A nanobody against a bacterial transcriptional regulator

An arginine on one of the target's helices, with a second arginine next to it in the chain, was the most distinctive residue of the site examined here. Its side chain offered both a positive charge and a long hydrocarbon stem. The target was a bacterial transcriptional regulator, possibly a single domain of it, and the binder a nanobody of 113 residues. All structures and effects were obtained by computation, and none by experiment.

Target sequence: MARIRKALPHVPAERTLKVISGRWKVFILYYLRREPHRLSALRKIVPAVSTKVLVQQLRELEEHGIVKREVFAEVPPRVEYSLTRLGTTLGPLLDELCSWGKRHADAVAD

Starting nanobody: EVQLVESGGGVVQPGGSLRLSCVASRIIPSVERMAWYRQTPGNQRDWLATITPDDILRYADSVKGRFTVSRDNAKNTVYLQMNSLRPEDTALYYCRDLYDSYWGQGTLVTVSS

Predicted starting complex, target first:
């Protein structure tokens, strides 16, 4: 007998989680909130991530309209990643996530 | 056309204070997401502070508690209040619009006895 599947309610937080979920995205966003960074600088900040994975994470954030990639005319060209106007609106949310994590560090298992 | 103009630099003694201004031109419609940097000769520009309307003010550890960023939207201006200045704060100070990546020309701060 097949189980009846109930449609899930629309929870707007799911949309937010799709944007910021990923192993490295909160770290990327943390540093980009301060200033734009080249890929090489981001690699030094998050050294455990491969370049391929870091680029994939940045591309996903770019596709969501959170991060933009800019190419500056120099020799050689300079490429920077930065937050968009939409991306900067995540700041207070990320601060609350950090606050919650800090408040409950002893209660929540690694 | 000049987009950002820093001013207020000068020579001060250790322990002194100085207030820098960054005035945005008409092509930067608001000073919503702005940062201050400083640079010594032969080095990259060091990030100091960022201010946004939707974010908590952020400061580099080297200046936390001594420097304060503020904004006057009516004047399209961002300020950097620098207190308890030290000789190592001697640098060329820049403001930057973080949305469109405009830089100012810089204003020189010299802290010496």

Residues were numbered sequentially along each chain, without an antibody numbering scheme. Every replacement was made in the binder, and each trial was compared with the reference, the best design up to that point. The first reference was the starting nanobody, which had no reliable placement on the target.

The first trial was D54L in CDR2, where the aspartate had no assignable contacts. The variant was a poorer predicted binder. Exchanging a charge for a hydrophobic side chain left the complex undefined, so no contact could explain the loss.

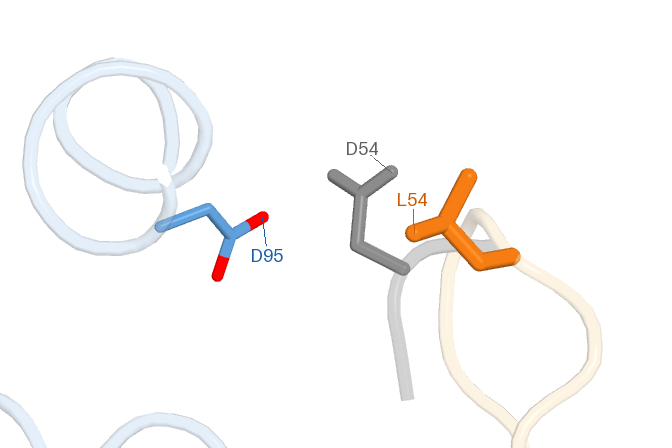
D54L near target D95, with the old binder laid onto the new pose, the old side chain in gray, the new one in orange and target residues in blue. Each close-up shows one of several predicted models, with close polar atoms joined by dashes; some don't hold up in repeat predictions, and the text doesn't count them.

D54N/R96Y removed a negative charge from CDR2 and a positive one from CDR3, neither with a known partner. Computed binding went down. The asparagine and tyrosine gave no dependable pose, and their effects could not be separated.

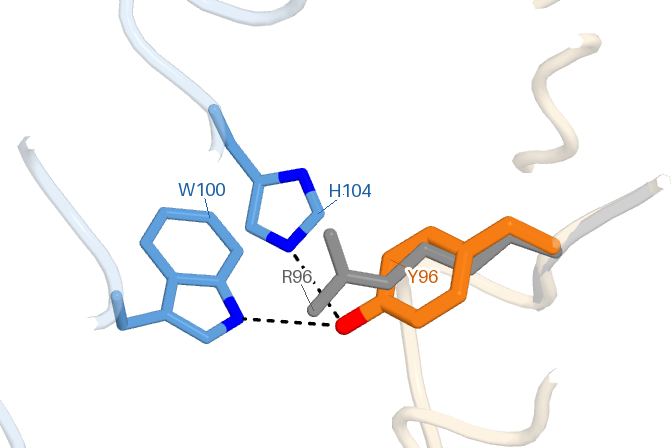
R96Y near target W100 and H104, with the old binder laid onto the new pose.

T50K put a long, positive side chain in place of a small CDR2 threonine whose contacts were unknown. The replacement was predicted to be damaging, and the placement of the nanobody stayed uncertain.

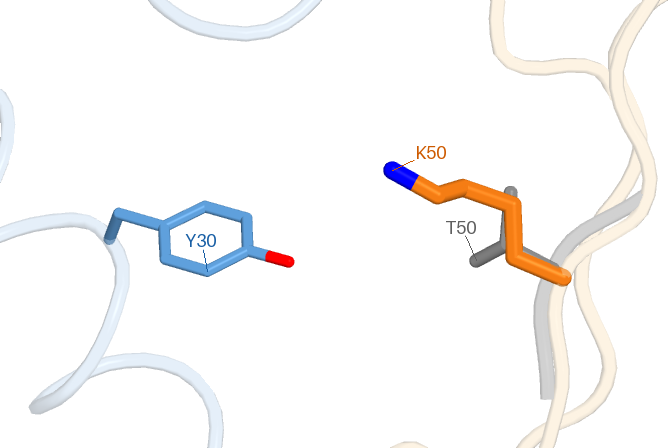
T50K near target Y30, with the old binder laid onto the new pose.

In CDR1, R33L exchanged an arginine with no established contacts for leucine. Predicted affinity fell. Again no credible complex emerged from which to read a cause.

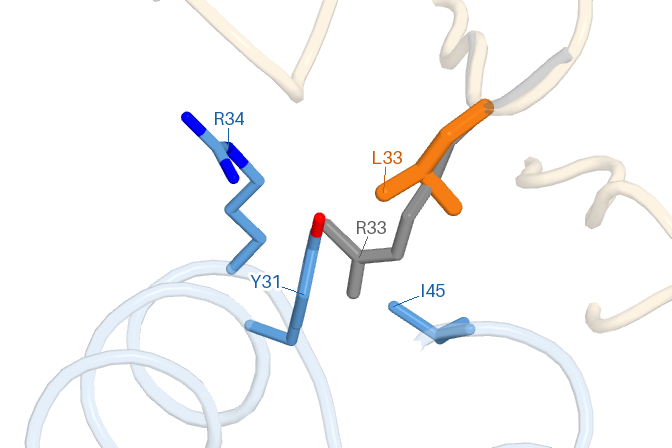
R33L near target Y31, R34 and I45, with the old binder laid onto the new pose.

R96G removed the side chain of a CDR3 arginine, likewise without an identified partner. This gave a poorer predicted binder that still lacked a settled pose, and the starting nanobody remained the reference.

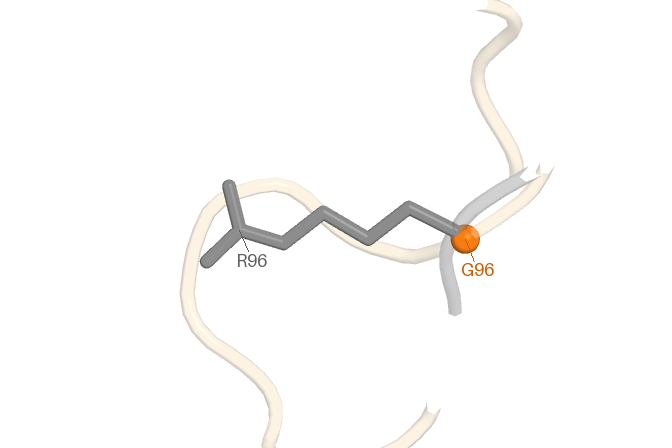
R96G, with the old binder laid onto the new pose and no target residue near enough to draw.

I56R/S101K added positive charges to CDR2 and CDR3, replacing an isoleucine and a serine with no defined contacts. The pair was predicted to be advantageous and became the reference. A pose now emerged in which binder R56 lay against target P92 and D95, forming a salt bridge with the aspartate. Binder K101 rested on target P36, formed salt bridges with E70 and E80, and hydrogen-bonded to S82. Pairing with acidic groups on separate parts of the target probably helped orient the nanobody, although the trial did not apportion the credit.

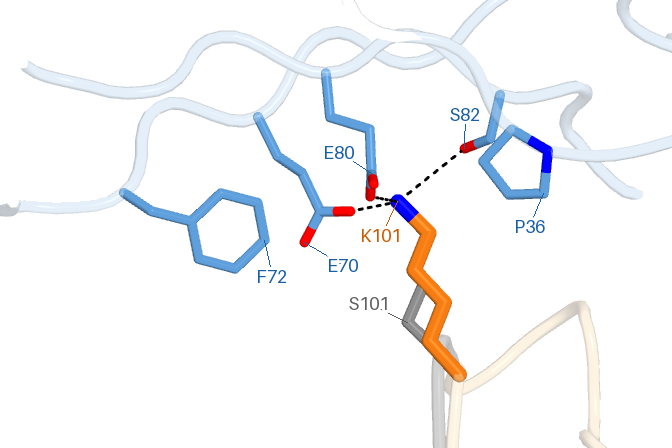
S101K with target P36, E70, F72, E80 and S82.

R33Y/Y99W followed. Binder R33 in CDR1 had hydrogen-bonded to the backbone of target L32 and R33 and touched L83 and T88, while binder Y99 in CDR3 had lain against target R85 and hydrogen-bonded to T88. Computed binding went up, and both replacements were carried forward. Y33 preserved the backbone bonds and the T88 contact, W99 covered target T84, R85 and T88, and binder D54 gained a salt bridge with target R33. Removing a positive charge near the target's arginines may have helped, but neither replacement was tested alone here.

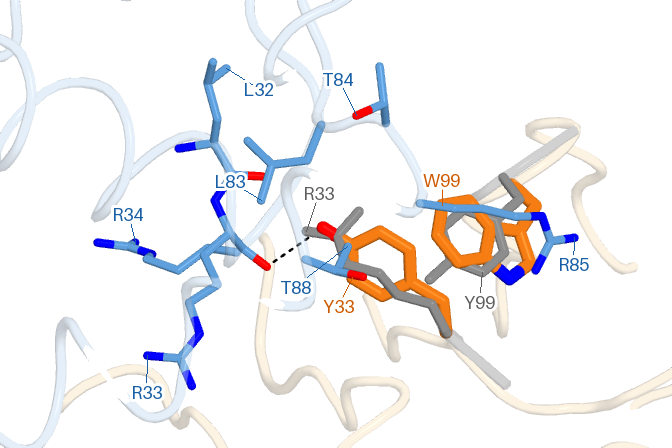
R33Y/Y99W with target L32, R33, R34, L83, T84, R85 and T88.

W99Y/K101S restored the original CDR3. The tryptophan had covered target T84, R85 and T88, and the lysine had engaged target P36, E70 and S82, close to the like charge of K68. Predicted affinity fell sharply. The pose was no longer reliable, perhaps because the loop had given up ring surface and a salt bridge at once.

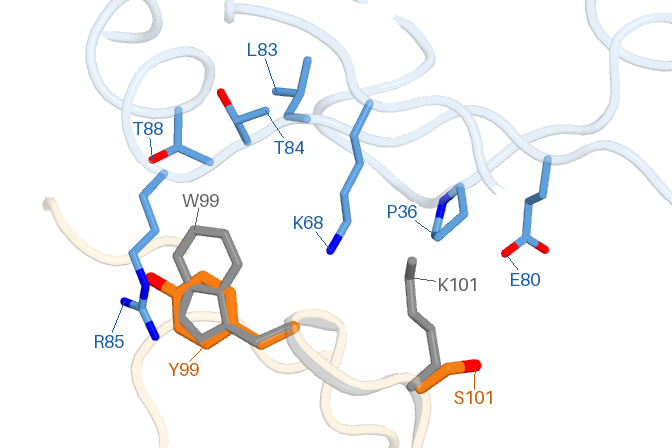
W99Y/K101S laid onto the earlier pose, with target P36, K68, E80, T84, R85 and T88.

T50I/P53F made two CDR2 residues larger and more hydrophobic. Binder T50 had lain against target R34 and hydrogen-bonded to its backbone, and binder P53 had rested on target T88. The result was a far poorer predicted binder with no trustworthy placement. Isoleucine lacks threonine's hydroxyl, and phenylalanine needs more room than proline, so either could have been responsible.

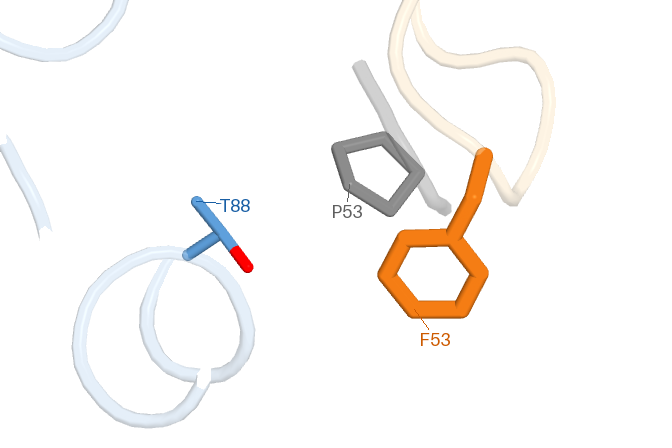
P53F laid onto the earlier pose, with target T88.

R56L replaced the CDR2 arginine that touched target P92 and formed a salt bridge with D95, near the positive charge of target R33. It was predicted to be severely damaging. The leucine found no lasting contact and the pose shifted: binder Y33 lost its bonds to the target backbone, and binder T50 its packing against target R34. The salt bridge had apparently steadied contacts well beyond its own position.

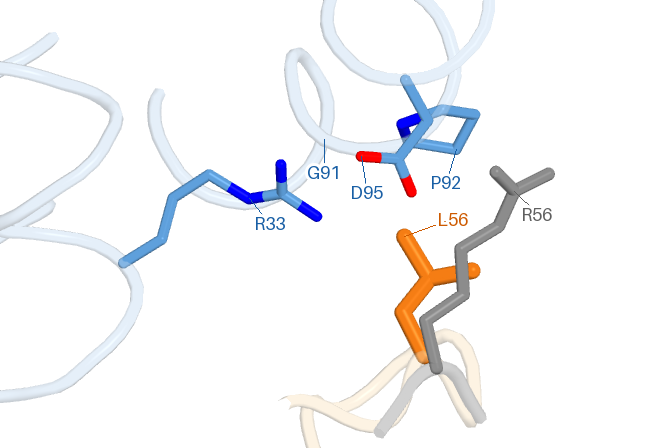
R56L with target R33, G91, P92 and D95.

R58D reversed a charge in CDR2. Binder R58 had also formed a salt bridge with target D95 and had also sat close to target R33. Predicted affinity rose, and the variant became the reference. D58 lay against target R34 and formed a salt bridge with it, while binder R56 moved its packing from target P92 to R33. With D95 already paired to R56, the arginine at 58 was probably dispensable, and aspartate turned repulsion from the target's arginine pair into attraction.

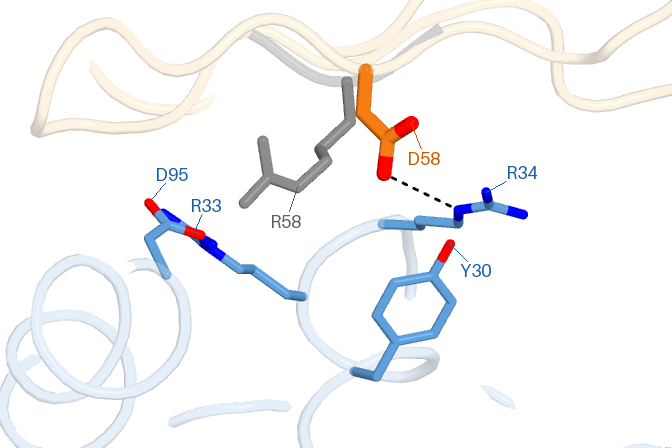
R58D with target Y30, R33, R34 and D95.

W99Y was then tried alone, at a tryptophan that now touched target R85 and T88. The replacement was predicted to be tolerated, with about equal binding, and the reference was unchanged. Tyrosine covered the same residues and hydrogen-bonded to T88. Elsewhere, binder Y33 gained packing on target R33, and binder E32 lost a salt bridge with target R85. Either ring seemed adequate for this surface.

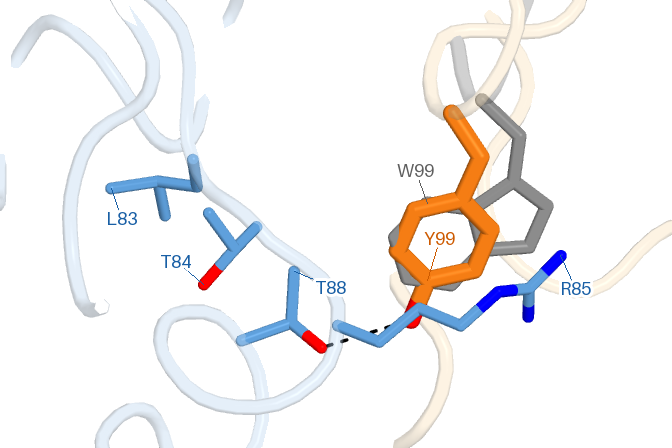
W99Y with target L83, T84, R85 and T88.

K101S, also alone, removed the lysine that engaged target P36, E70 and S82 beside K68. Computed binding stayed about level, and the reference kept its lysine. The serine only grazed target P36 and E80. Relief of repulsion from K68 may have offset the lost salt bridge. Each CDR3 reversion was thus harmless singly, although together they had been very costly, either because the two positions compensated for each other or because D58 now gave extra support.

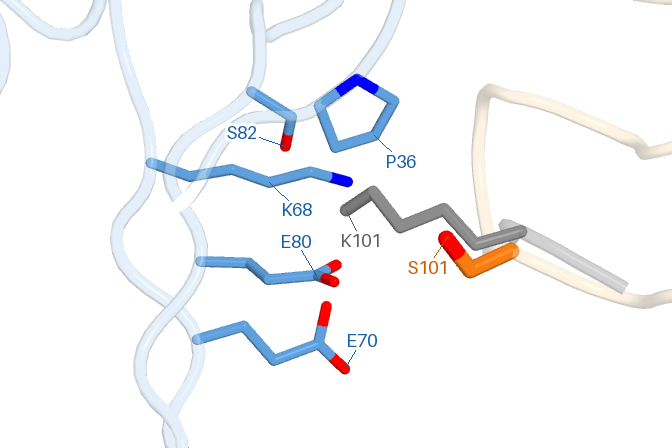
K101S with target P36, K68, E70, E80 and S82.

Y33F/T50P removed hydroxyl groups from CDR1 and CDR2. Binder Y33 had hydrogen-bonded to the backbone of target R33 and touched T88, and binder T50 had held target R34 through packing and a backbone bond. Computed binding went down steeply, and the pose became uncertain. Loss of these backbone bonds was a plausible cause, though proline could also have distorted the start of CDR2.

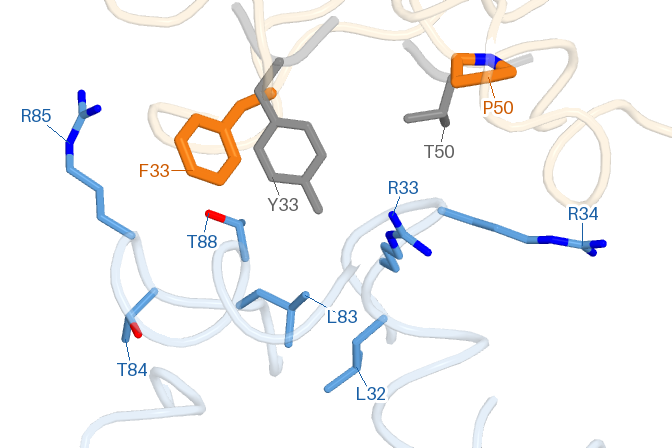
Y33F/T50P laid onto the earlier pose, with target L32, R33, R34 and T88 among the residues drawn.

P53L/L98G altered the CDR2 proline resting on target T88 and a CDR3 leucine that only brushed target R34 and P36. Predicted affinity fell a long way, and no convincing complex remained. Such modest contacts did not explain the loss, but removing a proline and adding a glycine could have loosened both loops.

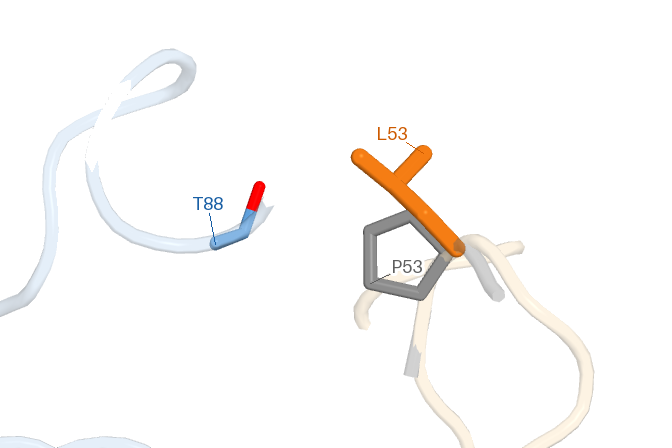
P53L laid onto the earlier pose, with target T88.

P53Q/D58Y changed the same proline on target T88, along with the aspartate paired with target R34. The combination was predicted to be strongly damaging. Q53 hydrogen-bonded to T88, and Y58 hydrogen-bonded to target R33 and lay against R34, but the salt bridge was gone and binder R96 lost contact with target P36. The new hydrogen bonds seemingly could not make up for the charge pair, the proline's rigidity, or both.

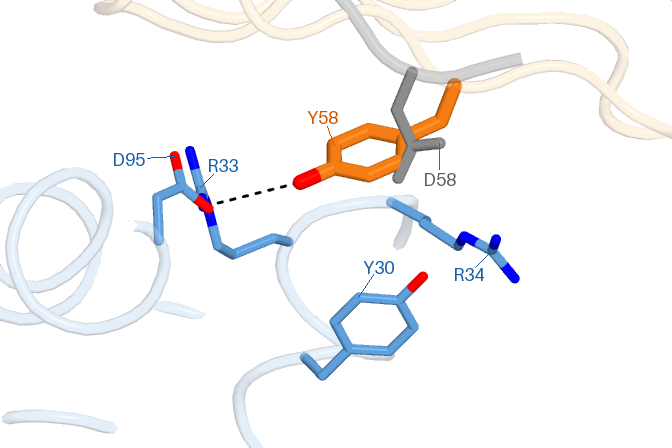
D58Y with target Y30, R33, R34 and D95.

L98E put a carboxylate in place of the CDR3 leucine at the fringe of target R34 and P36. It produced a much poorer predicted binder without a dependable pose. The leucine's slight contacts hardly accounted for this. The charge may have been repelled by nearby target E35, or the leucine may have supported the loop itself.

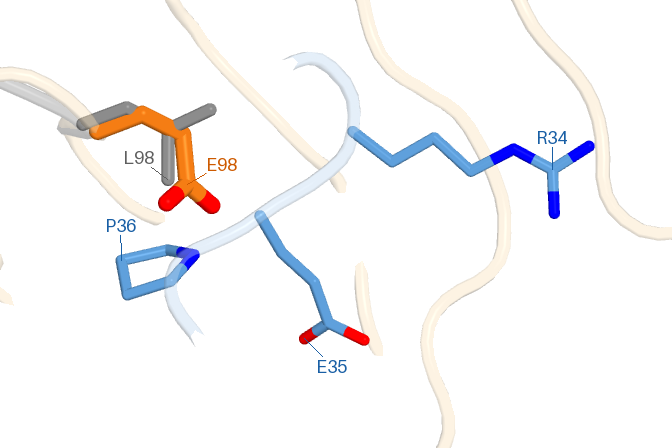
L98E laid onto the earlier pose, with target R34, E35 and P36.

W99F/K101G reduced the ring lying on target R85 and T88 and removed the side chain engaging target P36, E70 and S82. Computed binding went down. F99 kept the packing and made a backbone hydrogen bond with target K68, whereas G101 had no persistent contact. Since serine had been tolerated at 101, the lost salt bridge alone was an unlikely explanation. Glycine's flexibility or the joint trimming of both positions may have mattered.

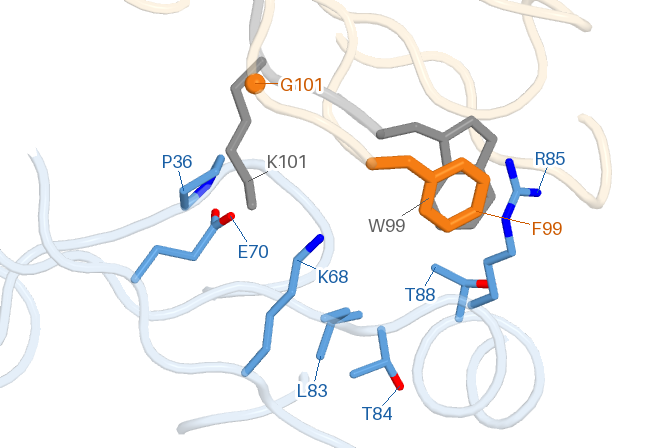
W99F/K101G with target P36, K68, E70, L83, T84, R85 and T88.

The best design overall was the reference established by R58D, carrying R33Y/I56R/R58D/Y99W/S101K. It was a far better predicted binder than the starting nanobody, and its interface was modelled with moderate confidence.

Final nanobody: EVQLVESGGGVVQPGGSLRLSCVASRIIPSVEYMAWYRQTPGNQRDWLATITPDDRLDYADSVKGRFTVSRDNAKNTVYLQMNSLRPEDTALYYCRDLWDKYWGQGTLVTVSS

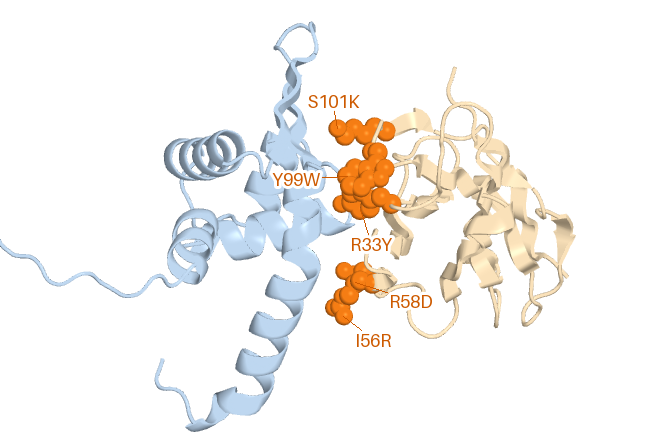
The final complex, with the target in pale blue, the binder in pale orange and the side chains that differ from the start as orange spheres.

On this target, the predictions favored a CDR2 whose charges matched the site position by position: arginine at binder 56 for target D95, aspartate at 58 for target R34, and the original D54 for target R33. Binder Y33 and T50 bonded to the backbone of the target's arginine pair, supported by framework W47 on target R34 and E35 and framework Y37 on E35. Target R85 and T88 suited an aromatic ring at binder 99, either tryptophan or tyrosine, with binder E32 paired to R85 and the compact P53 on T88. Lysine at binder 101 reached target E70 and S82, but serine served about as well.

The predictions disfavored leucine at binder 56, a positive charge at 58 and an acid at 98. They also argued against trimming 99 and 101 together and, on the less certain evidence of paired replacements, against disturbing P53 or giving up the hydroxyls of Y33 and T50.